Interviewer: What is the target, and where does the binder sit?

Designer: It is 5-formyltetrahydrofolate cyclo-ligase from Bacillales. A 73-residue minibinder lays two helices across the target's N-terminal helical region and neighbouring loops.

Interviewer: The target sequence is: MMNKKEIRVYVREQFSMLASEEREKRGREIHGELFGQSFWKQARIVAVTVDTYQEIPTRPIIEKAWREGKTIVVPKVDRERHQLDFYTLTSFLHLENGNHGLQEPMPSKCEQIAKENIDFVIVPGLAFNRAGYRIGFGGGYYDRFLENYQGKTAALAFSFQLFPSLPIETHDLPVHHLVTEQA

The starting binder is: SKLERLIDMYFRVLSIYLGVKASYKKTLKEYKASGGGPKAKKLAEELDQLKDMMRANIKFLAQIVREIIAVLQ

Modelled complex:
């Protein structure tokens, strides 16, 4: 079984070799599957990251949410408190370059939203299994967020991000739903 | 156009790479100042992942360049 580092390196390499047109095509398949789900249709306040192009595209998800009248919230890392703070996003112009090359909300232009008010979270990760467990980017920010989160969770994954087994610890929390380009 | 989208993507990925590089430099300074222990171990793991992220972004930039060349031929 591959260790966490080997899995992360493998997945990042697969993303690097994926042609942009194929990334967009597979991304649209995942987006279509997501938008057909009841947990998407019923969600009013949706947490999602702004993708880094080495991830499944999320910008089209954000745009779709806005067209449907949903509220999008995006994370900002608080390194001192070791937590994620979520802020409403109404325009991509309200993003700034943040921690680790992520685009993060400008606190001066974006309203912070309490965790309890977020009803659906798209949880990022590099690798997943069919039970919904994941290998994240490190730091444990989403693991910490999920410990006291009562809303619905999903992860998006290309097929190369799916592994039969992962090096998971007993305290790790799975996502409720996994959305892939495979039916 | 496809070419315009590829050029835009190249510069966006380059911006991300530079952001990761800046985070690496900042984290390295924190690591050198940490004096060891659990904080230093956590920072070393973070540095290792930042290096992997930089390498992945460089490979992705190279892939975008190959796609641009293909469009121009």

Designer: All structures and binding effects here are computed rather than measured, so they may be mistaken.

Interviewer: Tell me plainly whether changing the binder's methionine 53 to serine helps or harms binding.

Designer: It harms predicted binding. Met53, on helix 2, grazes the target's Arg12 and His100, while serine reaches only Arg12. The position may need a larger, more hydrophobic side chain. The starting binder remains our template, the best design so far.

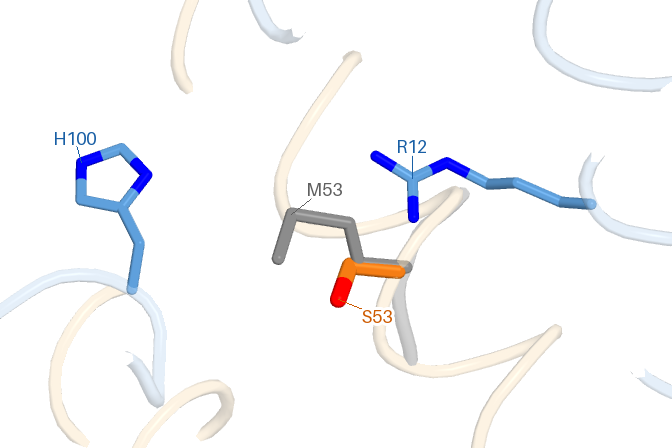
Methionine 53 to serine, with the old side chain gray, the new one orange, and target Arg12 and His100 blue. These views use one predicted model apiece and draw its polar contacts as dashes; the text goes by what most predictions agree on, which may be fewer bonds.

Interviewer: Is binding diminished in the leucine 50 to threonine variant?

Designer: Yes, in the prediction. Leu50 on helix 2 rests against target His100, which the shorter threonine hardly reaches. Binder Met53 gains packing, but Glu46 stops packing against His100 and binder Arg12 loses its hydrogen bond to target Tyr53. Covering the histidine ring seems to matter.

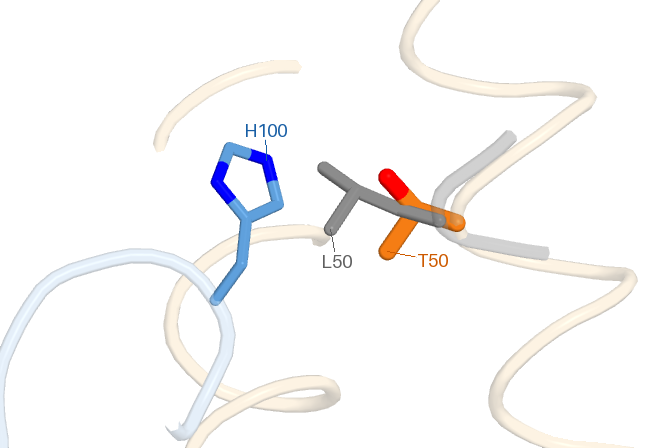
Leucine 50 to threonine, beside target His100.

Interviewer: Would methionine 9 to valine strengthen the grip?

Designer: No, predicted binding stays roughly where it was. On helix 1, valine keeps methionine's contact with target Tyr53 and loses the one with Ser20, which appears dispensable. Ties leave the template unchanged.

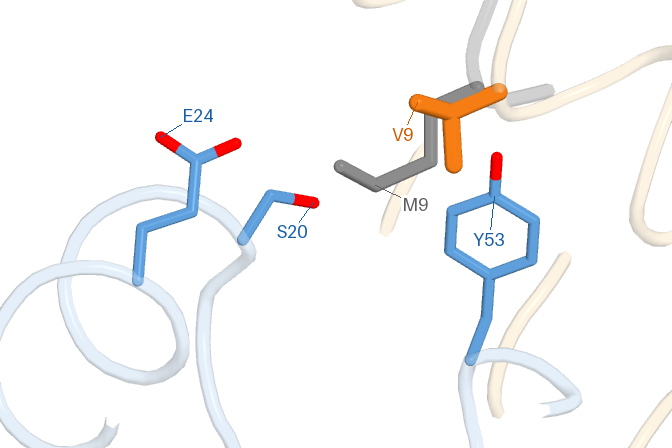
Methionine 9 to valine, with target Ser20, Glu24 and Tyr53.

Interviewer: If the binder carried glutamate 46 to tyrosine, would binding get stronger?

Designer: No, it is expected to weaken. Glu46 on helix 2 forms a salt bridge with target Arg79 and a hydrogen bond with His100. Tyrosine cannot be placed reliably, but losing the charge that pairs with arginine is a plausible cost.

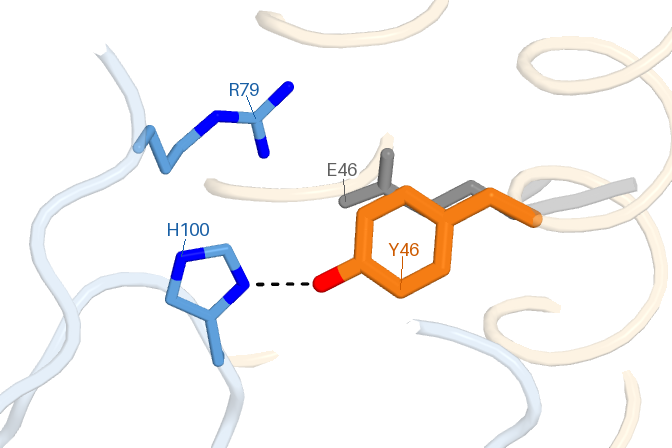
Glutamate 46 to tyrosine, with target Arg79 and His100.

Interviewer: Does the glutamine 63 to tyrosine variant hold on as well as before?

Designer: No, its modelled hold is far weaker. Gln63 on helix 2 skims the target from Ser16 to Ala19. Tyrosine's placement is uncertain, and those light contacts don't explain so large a drop.

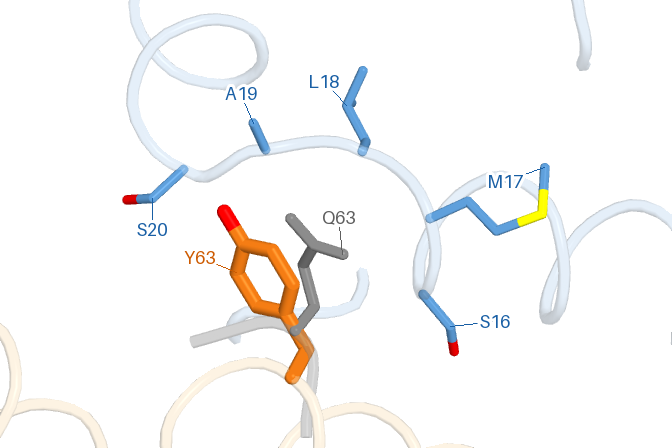
Glutamine 63 to tyrosine, alongside target Ser16 through Ser20.

Interviewer: Gain, loss or no change from glutamate 67 to isoleucine?

Designer: A large predicted loss. Late in helix 2, Glu67 lies against target Ala19 and Ser20, hydrogen bonding to the serine's side chain and backbone. Isoleucine has no dependable modelled position, and its hydrocarbon side chain cannot make those bonds.

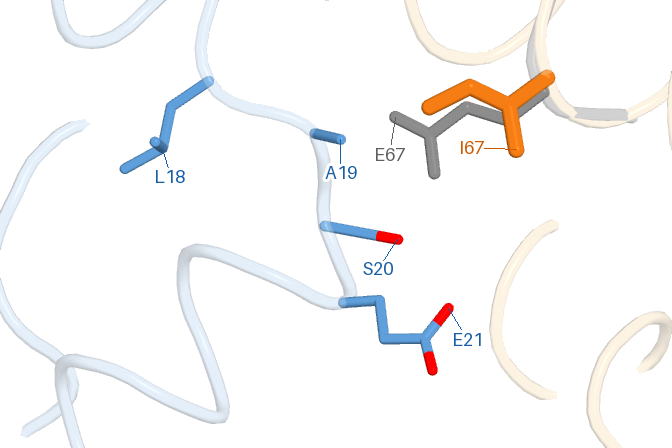
Glutamate 67 to isoleucine, overlaid on the earlier design's pose, with target Leu18 through Glu21.

Interviewer: Does glutamate 67 to leucine help or harm?

Designer: It harms predicted binding greatly. Leucine's placement is also unresolved. Moving the branch point rescues nothing, which suggests the problem is losing glutamate's bonds to target Ser20.

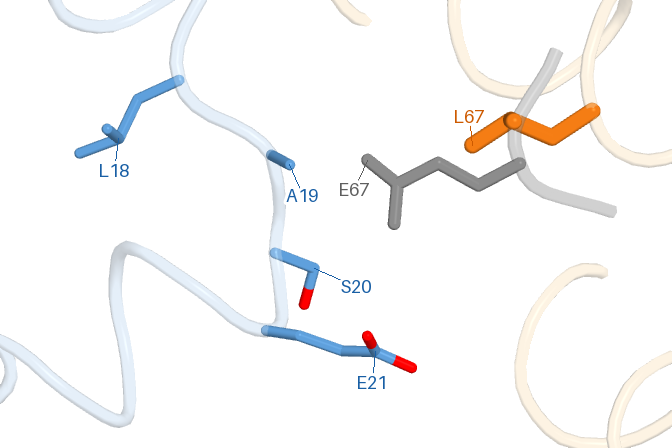
Glutamate 67 to leucine, near target Leu18 through Glu21.

Interviewer: Is binding diminished by glycine 19 to arginine?

Designer: Yes, computed binding falls. Gly19 on helix 1 just brushes target Gly101. Arginine hydrogen bonds to that residue's backbone and to Asn97, but binder Ser23 loses its packing against target His100. The new bonds may not repay that disturbance.

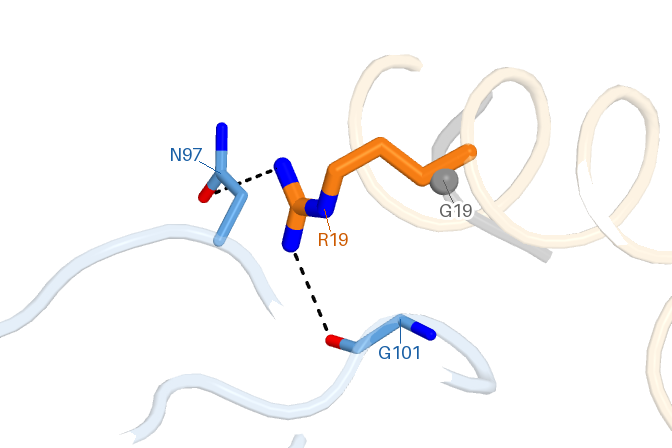
Glycine 19 to arginine, with target Asn97 and Gly101.

Interviewer: Would methionine 53 to phenylalanine tighten the grip?

Designer: No, the predicted grip is about the same. The ring fits against target Arg12, Thr52 and Gln54, replacing methionine's glancing contacts. Together with serine's result, this suggests hydrophobic bulk is useful here, but more adds little.

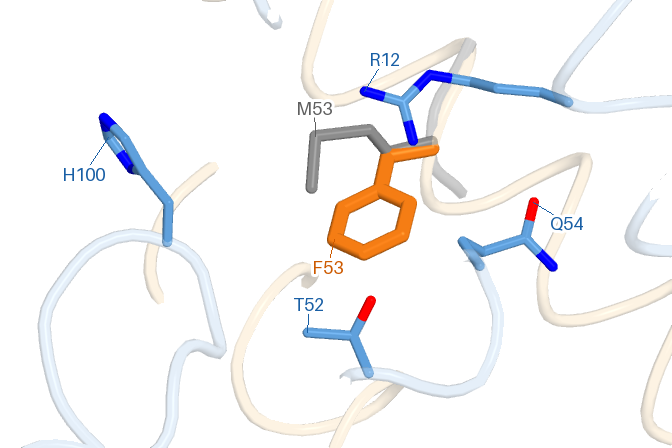
Methionine 53 to phenylalanine, among target Arg12, Thr52, Gln54 and His100.

Interviewer: With glutamine 49 to threonine, would binding get stronger?

Designer: No, it is expected to stay about level. Gln49 on helix 2 hydrogen bonds to target Arg8 and the backbone of Phe137. Threonine only grazes target Arg12 and Phe137, so those bonds apparently contribute little overall.

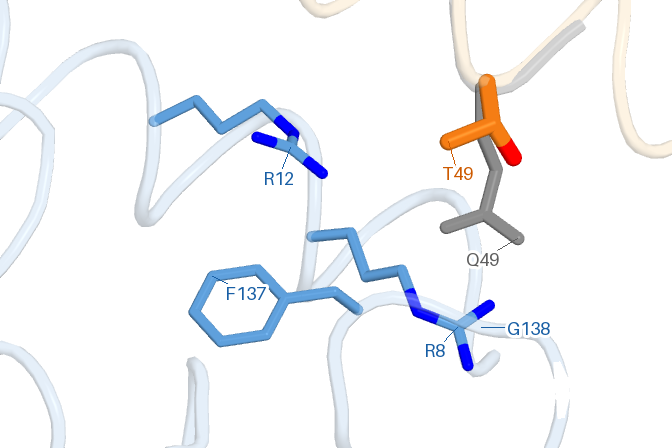
Glutamine 49 to threonine, with target Arg8, Arg12, Phe137 and Gly138.

Interviewer: Does the phenylalanine 60 to histidine variant still hold on as well?

Designer: Yes, and far better in the prediction. On helix 2, histidine keeps phenylalanine's packing against target Ser16 and Tyr53, though not Gln54. Binder Met53 now settles against target Arg12, while Glu46 loses its packing with target His100. A smaller, polar ring may better suit these polar neighbours. This variant becomes the template.

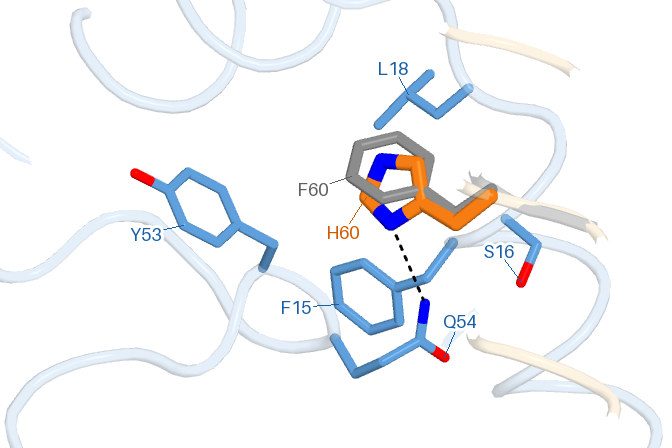
Phenylalanine 60 to histidine, with target Ser16, Tyr53 and Gln54.

Interviewer: Gain, loss or no change from asparagine 57 to tyrosine?

Designer: A predicted gain. Asn57 on helix 2 scarcely meets target Gln54. Tyrosine lies against it and hydrogen bonds to Thr52's side chain and backbone, probably thanks to its longer reach and hydroxyl tip. Binder Ile16, Glu46 and Asp52 also gain packing. Tyr57 joins His60 in the template.

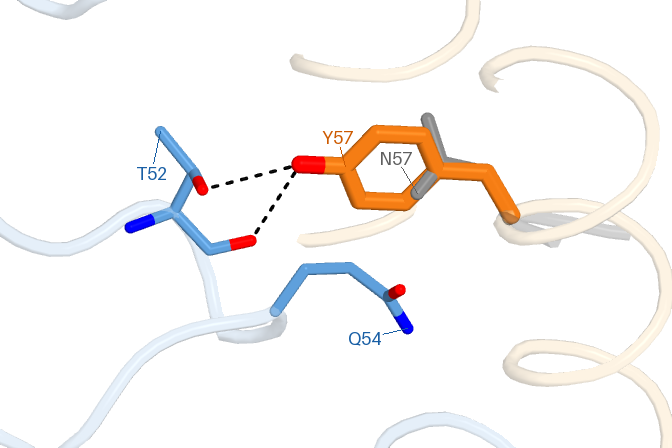
Asparagine 57 to tyrosine, with target Thr52 and Gln54.

Interviewer: Plainly, does changing the binder's arginine 12 to lysine help or harm?

Designer: Neither, really, by the prediction. Both rest against target Tyr53 from helix 1. Lysine avoids the close approach to positively charged target Arg59, but binder contacts with target Ser20 and Val9 lapse elsewhere, perhaps cancelling any benefit.

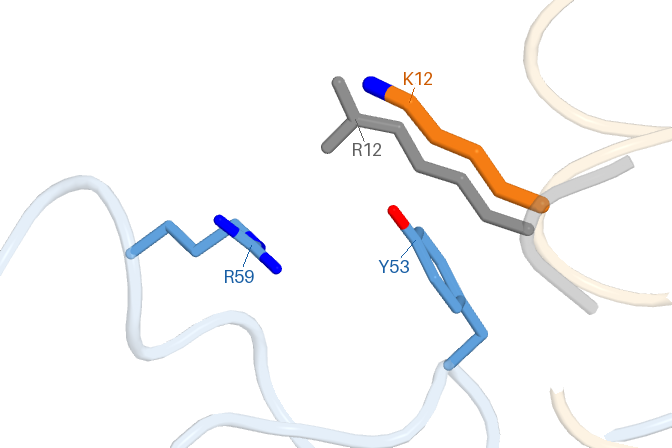
Arginine 12 to lysine, with target Tyr53 and Arg59.

Interviewer: Is binding diminished in the aspartate 52 to asparagine variant?

Designer: Yes, modelled binding drops. Asp52 on helix 2 forms a salt bridge with target Lys5 and sits against Val9, while asparagine makes only faint contacts. The two are nearly the same size, so this round points to charge.

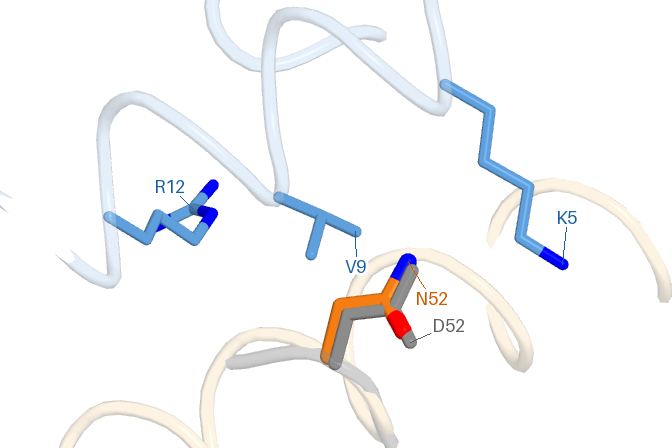
Aspartate 52 to asparagine, with target Lys5, Val9 and Arg12.

Interviewer: Would arginine 66 to tryptophan strengthen the grip?

Designer: No, computed binding hardly moves. Arg66 on helix 2 only brushes target Met17, and tryptophan finds no lasting contact, so the position looks peripheral.

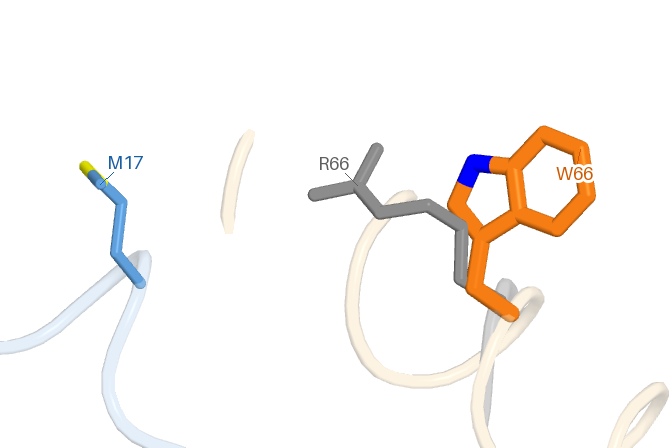
Arginine 66 to tryptophan, near target Met17.

Interviewer: If the binder carried glutamine 63 to leucine, would binding get stronger?

Designer: No, it is predicted to weaken sharply. Leucine cannot be placed with confidence where glutamine skims target Ser16 to Ala19. Since it is close to glutamine in size yet suffers like tyrosine, the amide may matter, although the contacts don't show how.

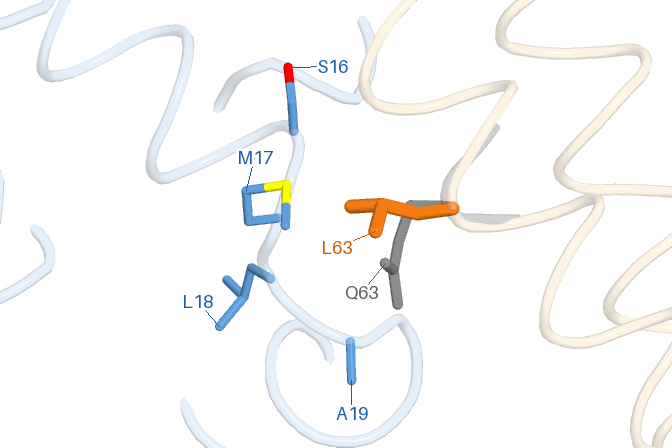
Glutamine 63 to leucine, overlaid on the earlier design's pose, with target Ser16 through Ala19.

Interviewer: Does the glutamate 67 to valine variant hold on as well as the template?

Designer: No, its predicted hold is much poorer. Valine makes no persistent target contact, giving up both Ala19 and Ser20. As with isoleucine and leucine, the missing hydrogen bonds are the likely cause.

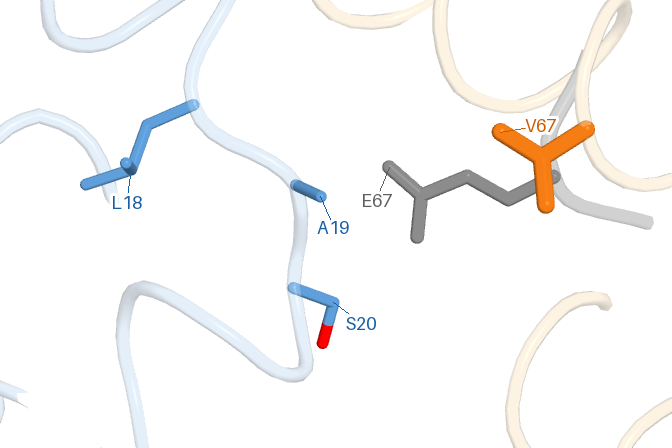
Glutamate 67 to valine, with target Leu18, Ala19 and Ser20.

Interviewer: Gain, loss or no change from histidine 60 to glutamine?

Designer: Essentially no predicted change. In this template, His60 packs against target Ser16 and Tyr53 and hydrogen bonds to Gln54. Glutamine does the same and adds a bond to Tyr53's backbone. Polarity seems to count more than a ring. His60 stays.

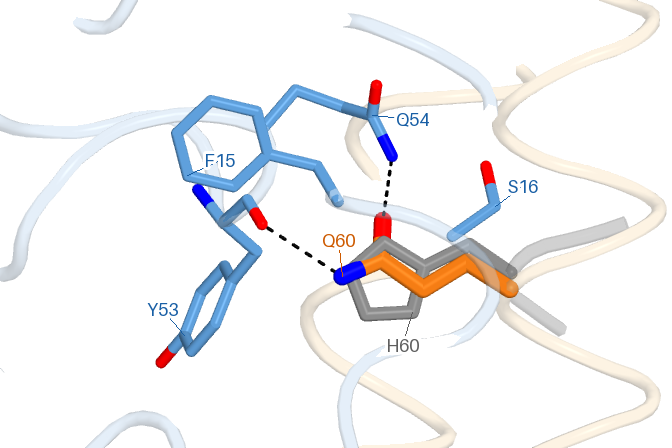
Histidine 60 to glutamine, with target Phe15, Ser16, Tyr53 and Gln54.

Interviewer: Which design comes out best?

Designer: The one carrying the substitutions phenylalanine 60 to histidine and asparagine 57 to tyrosine. It is predicted to bind far better than the start, with a confidently modelled interface.

Its sequence is: SKLERLIDMYFRVLSIYLGVKASYKKTLKEYKASGGGPKAKKLAEELDQLKDMMRAYIKHLAQIVREIIAVLQ

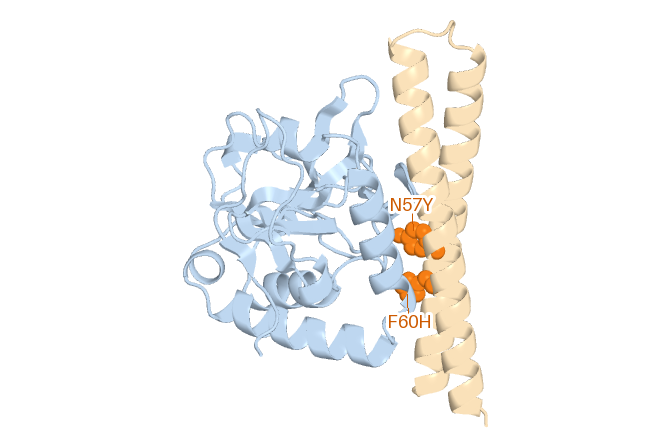
The whole final complex, target pale blue and binder pale orange, with Tyr57 and His60 as orange spheres.

Interviewer: What does this target want from a binder?

Designer: The predictions favor polar partners along helix 2: histidine or glutamine at 60 beside target Ser16, Tyr53 and Gln54, tyrosine at 57 reaching Thr52, and glutamine kept at 63. They favor acidic side chains at 46, 52 and 67, facing target Arg79, Lys5 and Ser20 respectively. Hydrophobic packing is preferred at 50, with leucine against target His100, and at 53, with methionine or phenylalanine.

Binder positions 9, 12, 49 and 66 tolerate the substitutions tried. The predictions argue against shrinking 50 or 53, removing the charge at 46 or 52, or putting arginine at 19, and most strongly against hydrophobic replacements at 63 and 67.